Client: My target is a PRD domain-containing protein from Enterococcus sp. 8G7_MSG3316: MGIESVDKYLYLLSGFKLKESLKELINRLEQEFILVFENSTVLSILVHTAYLIERLLLNGNELVYPDKEKYAATKIISMKNALSEIENQFSIHISEDECRFMLDIIYQK

My starting minibinder is: DDEIERIVLIVKIIVDLFAELLGADIDDIVELFEELVVADNGDDDDVVDPPKKVYGDDDDDDSIDILVELYVELRKRFYRNQ

Co-folded model of the target and the binder:
Amino acid sequence: MGIESVDKYLYLLSGFKLKESLKELINRLEQEFILVFENSTVLSILVHTAYLIERLLLNGNELVYPDKEKYAATKIISMKNALSEIENQFSIHISEDECRFMLDIIYQK
Amino acid sequence: DDEIERIVLIVKIIVDLFAELLGADIDDIVELFEELVVADNGDDDDVVDPPKKVYGDDDDDDSIDILVELYVELRKRFYRNQ
């Protein structure tokens, strides 16, 4: 049985799972991109990733990034690697455009 | 309908994470959310009112309500693609 039967409340049982997944993501992003995030960047990552997971679990709407050339392919691959565990844990697919939005967050400035 | 319950759960998860990762308390987290909302806004001085913990004691529920509103605002701004 897949995640499609998960209602909007069922994060109660998976709340610890979401928390641990987000914690691991912050560490993985810092390692993969060789960055140290300020607290506000960490918060942005957490908010956007929680919302990304919610969107993909509930409706499947994916955002479309307007400037496909902004980031080199190596950065997109690194973001795919960093997000792959979330894909596995929640049985979702995170597109390259969603990776580009995440790159905007970690490289803001 | 039940979107608010999801948002409350997500906000509580984020608060727990900040407490674990950064040693931040809930007031710090509110400030970070406000910073994100304001940074995108420009000039709208919606600094409103001083805190109205009129009734609460030292009650985390009031701060969670504030965070829920800020989270909803951040989601709206993300969708506006600004």

How does it sit?

Consultant: Helix 1 lies along target G15, K19, K23 and L46, helix 2 covers target L43, and helix 3 meets target V47, H48 and Y51. All structures and binding effects here are model predictions, so experiments might disagree.

Client: Call the best design so far the template. Binder F78, in helix 3, rests against target H48. Would F78→I raise or lower binding?

Consultant: Neither; predicted binding is about the same, so the template stays. Isoleucine only grazes target H48, suggesting that the ring's contact matters little.

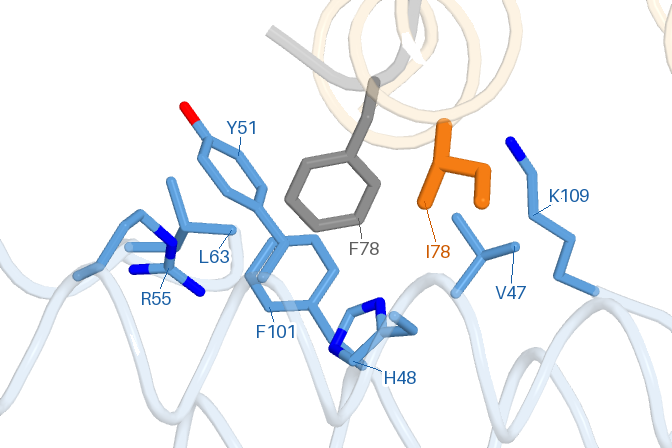
F78→I near target H48 and Y51, with the old side chain gray, the new one orange and target residues blue. Each close-up shows one of several predicted models, with close polar atoms joined by dashes; the text counts only contacts that most of the models share.

Client: In helix 1, D16 touches target K19, and L17 touches target K19, L22, K23 and L46. What affinity change is expected from D16→E with L17→I?

Consultant: A predicted increase, making this the template. I17 keeps those contacts, while E16 adds a salt bridge to target K19. Glutamate's longer reach may help, though neither substitution is tested alone.

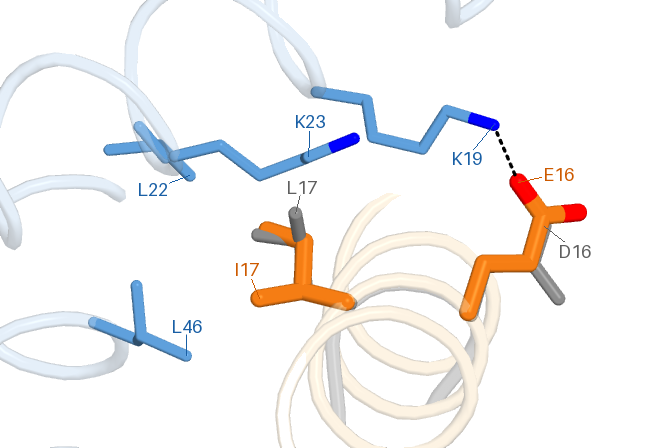
D16→E and L17→I beside target K19, L22, K23 and L46.

Client: Loop residues D1 and A24 have no steady target contact. Do D1→S and A24→L make the binder stick better?

Consultant: Yes, modelled binding improves, and both carry forward. S1 still makes no lasting contact and L24 just brushes target N39, so the contacts don't explain the gain.

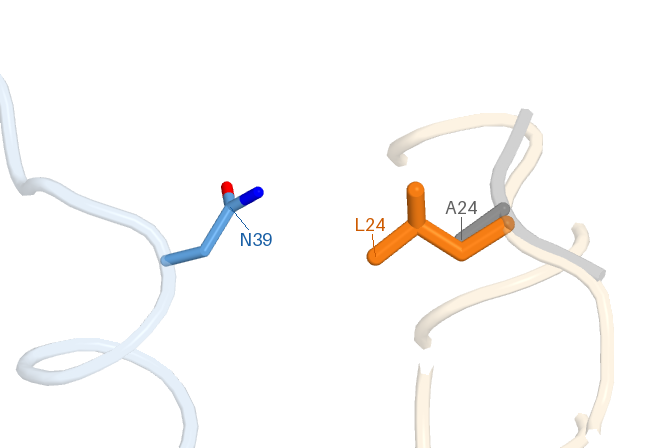
A24→L near target N39.

Client: Binder E16 and E20 form salt bridges with target K19, and E20 also with target K23. Binder Y79 touches target H48, Y51 and L63. Do E16→R, E20→S and Y79→S leave binding intact?

Consultant: No, predicted binding is severely impaired, and the design is dropped. It has no reliable pose to inspect. Removing both acids beside the lysines is a plausible cause, as is losing the tyrosine ring.

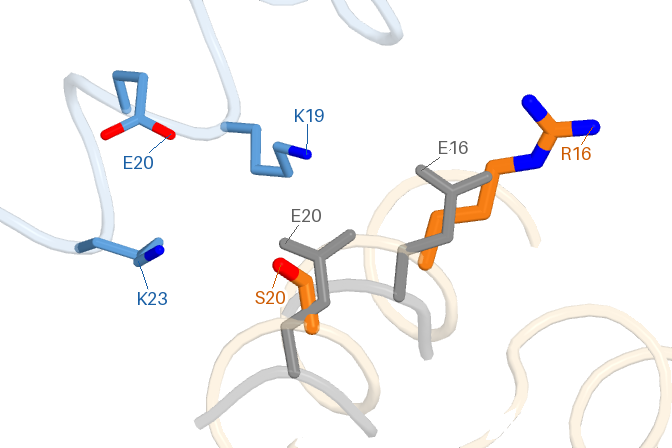
E16→R and E20→S by target K19, E20 and K23.

Client: I17 sits among target K19, L22, K23 and L46, and L74 in helix 3 meets target V47. Should I17→V with L74→D go into affinity maturation?

Consultant: No; the pair is predicted to undermine binding. V17 loses target L22, and D74 only skims target V47 and H48. Both reduced packing and a charge beside a hydrophobic patch could contribute.

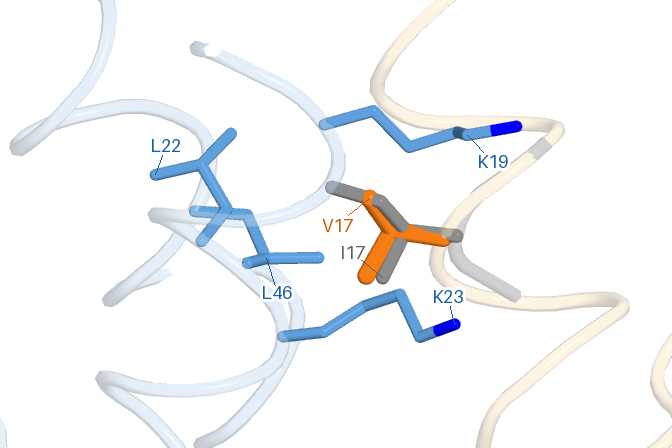
I17→V among target K19, L22, K23 and L46.

Client: R80, in helix 3, makes no stable target contact. Would R80→K raise or lower binding?

Consultant: Neither, by the prediction, so R80 stays. Lysine also finds no steady partner and preserves the charge, which probably explains the tolerance.

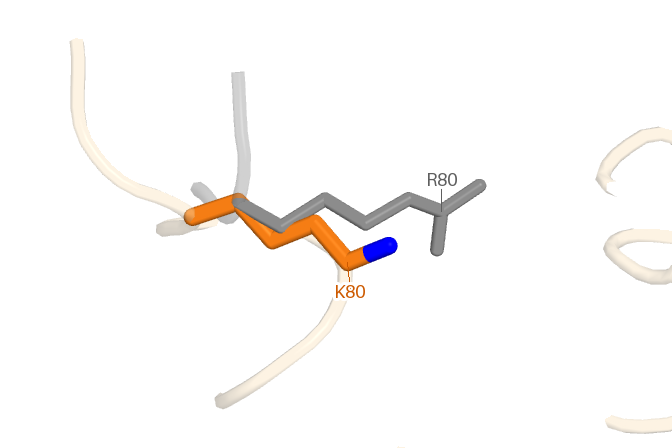
R80→K, with no target residue close enough to draw.

Client: I10 and L21, in helix 1, touch target A50 and K23 respectively, and F78 touches target H48, F101 and I105. What affinity change is expected from I10→R, L21→H and F78→Y?

Consultant: A large predicted decrease, so none is kept. R10 forms a salt bridge with target E54, H21 grazes target I26, and Y78 retains only target H48. The new charge pair apparently cannot repay the lost nonpolar packing.

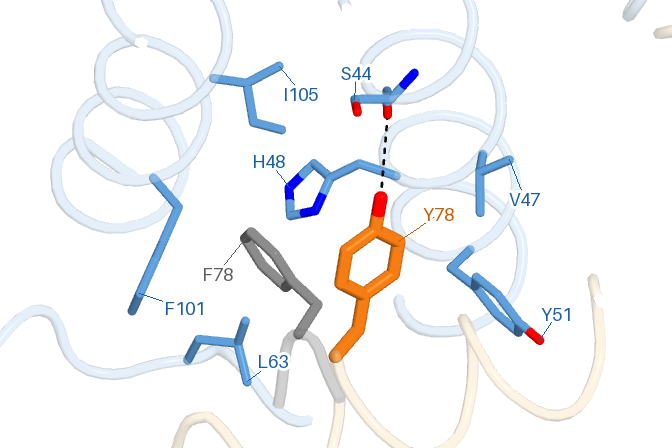
F78→Y near target H48, F101 and I105.

Client: Binder E20 pairs with target K19 and K23, close to the target's own E20. L32, in helix 2, lies against target N39, S40 and L43. Do E20→V and L32→F make it stick better?

Consultant: No, computed binding is far worse, and the template stands. No trustworthy pose emerges, so lost salt bridges and crowding by phenylalanine are only possible explanations.

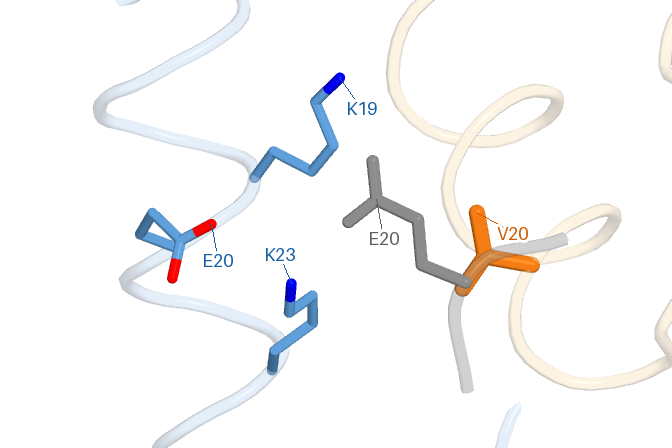
Binder E20→V beside target K19, E20 and K23.

Client: F18, in helix 1, contacts target V42, L43 and L46. Does F18→L leave binding intact?

Consultant: Yes, and predicted binding improves, giving a new template. Leucine keeps only target L46, while binder L22 regains target N39. A smaller side chain may let its neighbours settle better.

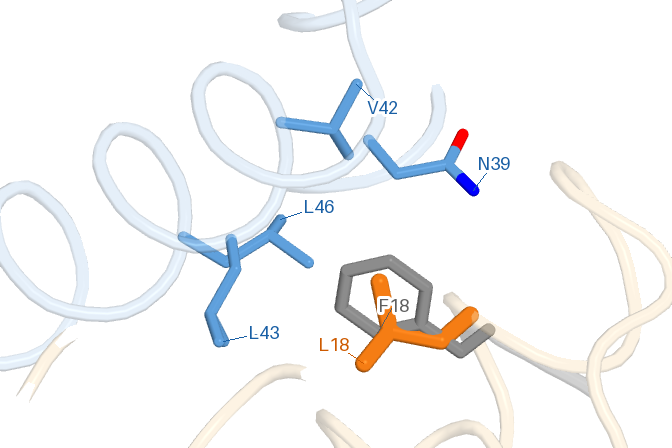
F18→L near target N39, V42, L43 and L46.

Client: L9, in helix 1, touches target Y11, and F78 now touches target S44, V47 and H48. Should L9→V with F78→I go into maturation?

Consultant: Optional; modelled binding seems unaffected, and the template stays. V9 still reaches target Y11 and I78 meets target H48 and Y51, so smaller hydrophobic residues appear sufficient.

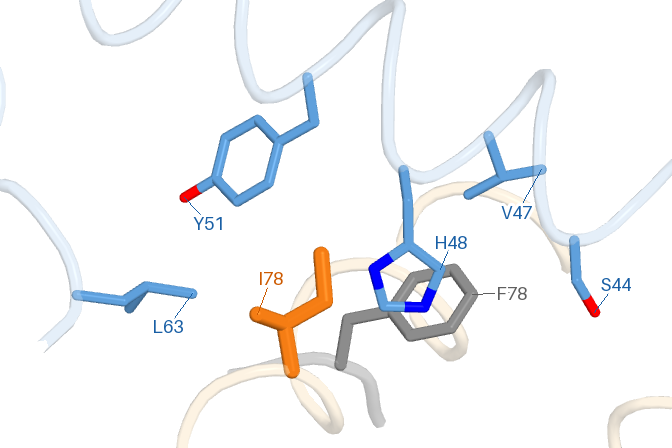
F78→I near target S44, V47, H48 and Y51.

Client: In helix 3, Y71 touches target V47, R75 lies on target Y51 and pairs with target E54, and F78 covers target S44, V47 and H48. Would Y71→I, R75→L and F78→H raise or lower binding?

Consultant: Lower it sharply, the prediction says, so they are discarded. I71 and H78 lose steady contact, and L75 meets only target V47. Losing aromatic packing along with the salt bridge probably loosens this helix's hold.

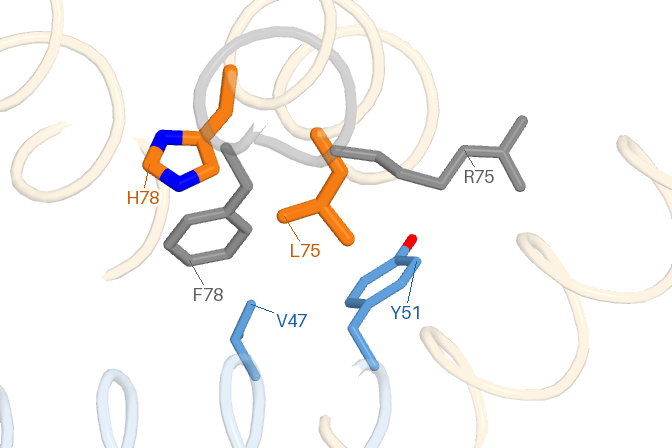
R75→L and F78→H near target V47 and Y51, with the old binder laid onto the new pose.

Client: Binder L22, in helix 1, touches target N39 and V42, and F78 sits as before. What affinity change is expected from L22→A with F78→M?

Consultant: None to speak of is predicted, and neither is adopted. A22 scarcely reaches target N39, but M78 holds target V47 and H48. Binder L18 picks up target V42, perhaps compensating.

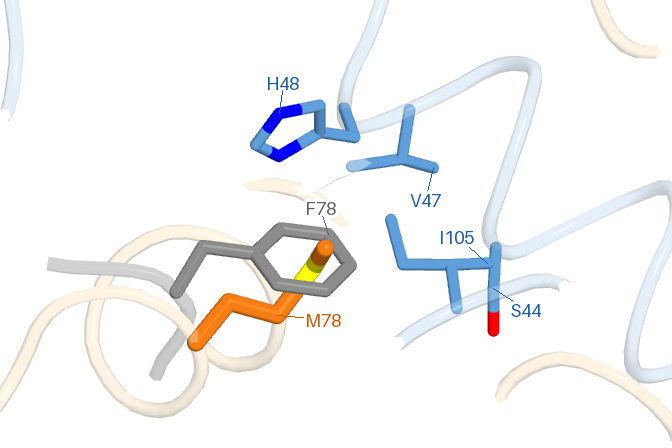
F78→M near target S44, V47, H48 and I105.

Client: L24 brushes target N39, and L32 rests on target N39, S40 and L43. Do L24→R and L32→N make it stick better?

Consultant: No, predicted binding is much worse, so both leucines stay. R24 still brushes target N39, but N32 loses steady contact and the binder shifts. That suggests position 32 serves as a hydrophobic anchor, though its effect isn't isolated.

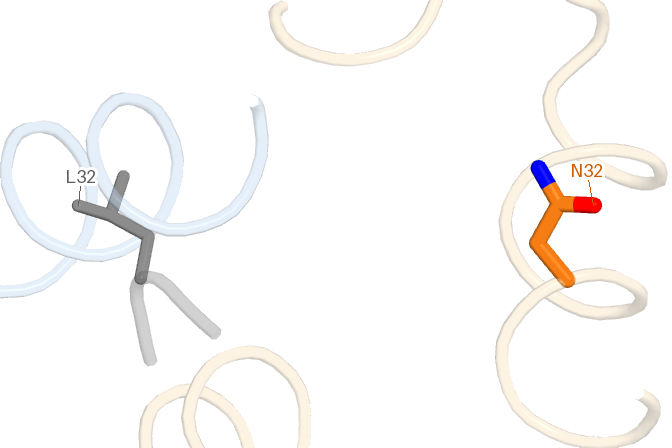
L32→N, with the old binder laid onto the new pose and no target residue close enough to draw.

Client: In helix 1, I13 touches target G15, L18 and K19, and I17 touches target K19, L22, K23 and L46. Do I13→V and I17→L leave binding intact?

Consultant: Yes, essentially untouched in the model, and the template stays. Both keep their partners, so these sites seem to accept similar aliphatic shapes.

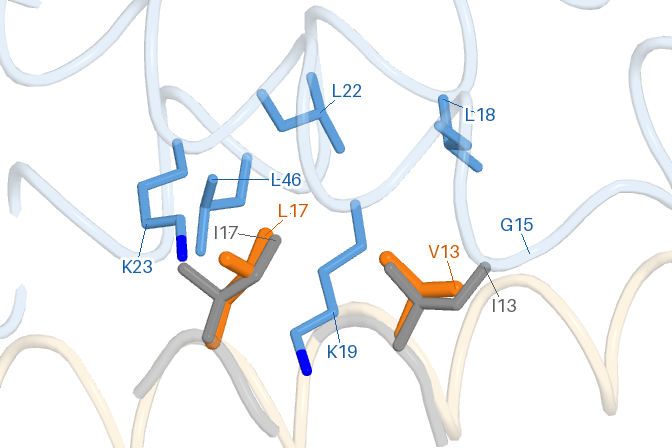
I13→V and I17→L against target G15, L18, K19, L22, K23 and L46.

Client: V15, in helix 1, has no steady target contact. F78 touches target S44, V47 and H48, and Y79 touches target Y51 and R55. Should V15→I, F78→I and Y79→W go into maturation?

Consultant: Yes; they are predicted to boost binding and join the template. I15 stays off the interface, and I78 meets target H48, Y51 and L63. W79 hydrogen-bonds to target Y51 and spreads over target R55 and loop residues N61, E62 and L63. Binder Q82 gains a hydrogen bond to the backbone of target V64. Since F78→I was neutral earlier, the broad tryptophan ring is the likeliest contributor, though it is not tested alone.

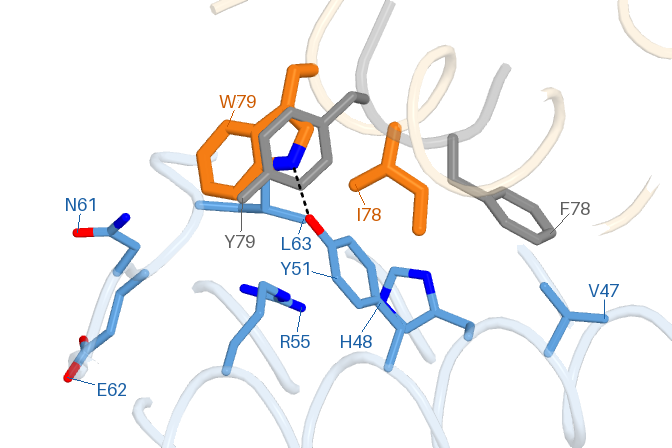
F78→I and Y79→W near target H48, Y51, R55, N61, E62 and L63.

Client: Binder L22 touches target N39 and V42, L36 in helix 2 touches target L43 and S44, and W79 sits as just described. Would L22→A, L36→F and W79→Y raise or lower binding?

Consultant: Lower it greatly, by the prediction. A22 grazes target N39, F36 keeps leucine's partners, and Y79 retains only target Y51 and L63. The hydrogen bonds from positions 79 and 82 disappear. L22→A was tolerated earlier, so suspicion falls on the lost tryptophan or the added bulk at 36.

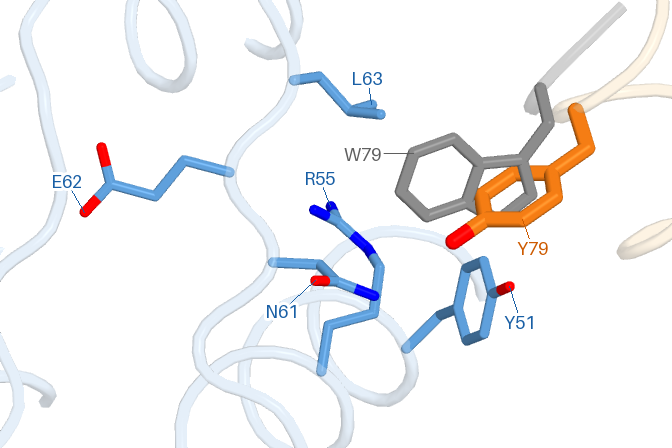
W79→Y near target Y51, R55, N61, E62 and L63.

Client: Which design is best overall?

Consultant: The one carrying D1→S, V15→I, D16→E, L17→I, F18→L, A24→L, F78→I and Y79→W. Its interface is confidently modelled, and it is predicted to bind far better than the start: SDEIERIVLIVKIIIEILAELLGLDIDDIVELFEELVVADNGDDDDVVDPPKKVYGDDDDDDSIDILVELYVELRKRIWRNQ

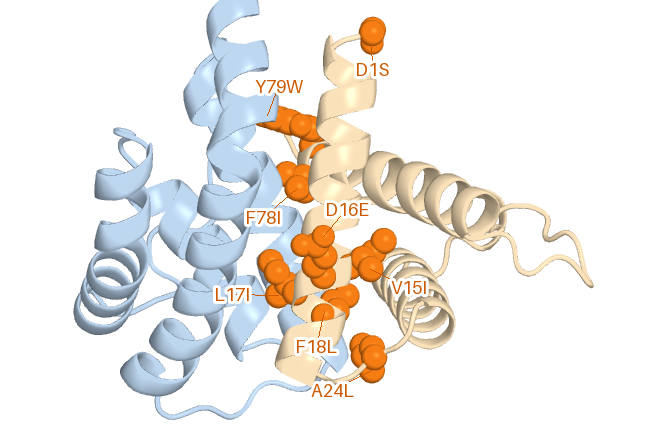
The final complex, with the target pale blue, the binder pale orange and side chains that differ from the start as orange spheres.

Client: What does this target want from a binder?

Consultant: In helix 1, the predictions favor aliphatic residues at 13 and 17, leucine at 18, and glutamates at 16 and 20 facing the target's K19 and K23 patch. In helix 2, they favor leucines at 32 and 36, which join F33 around target L43. In helix 3, they favor Y71 and L74 on target V47, R75 paired with target E54, and tryptophan at 79 reaching from target Y51 to the loop. Position 78 accepts phenylalanine, isoleucine or methionine.

They argue against removing the salt bridges or putting polar side chains at 10, 21, 32, 74 or 78, although those warnings all come from substitutions made in combination.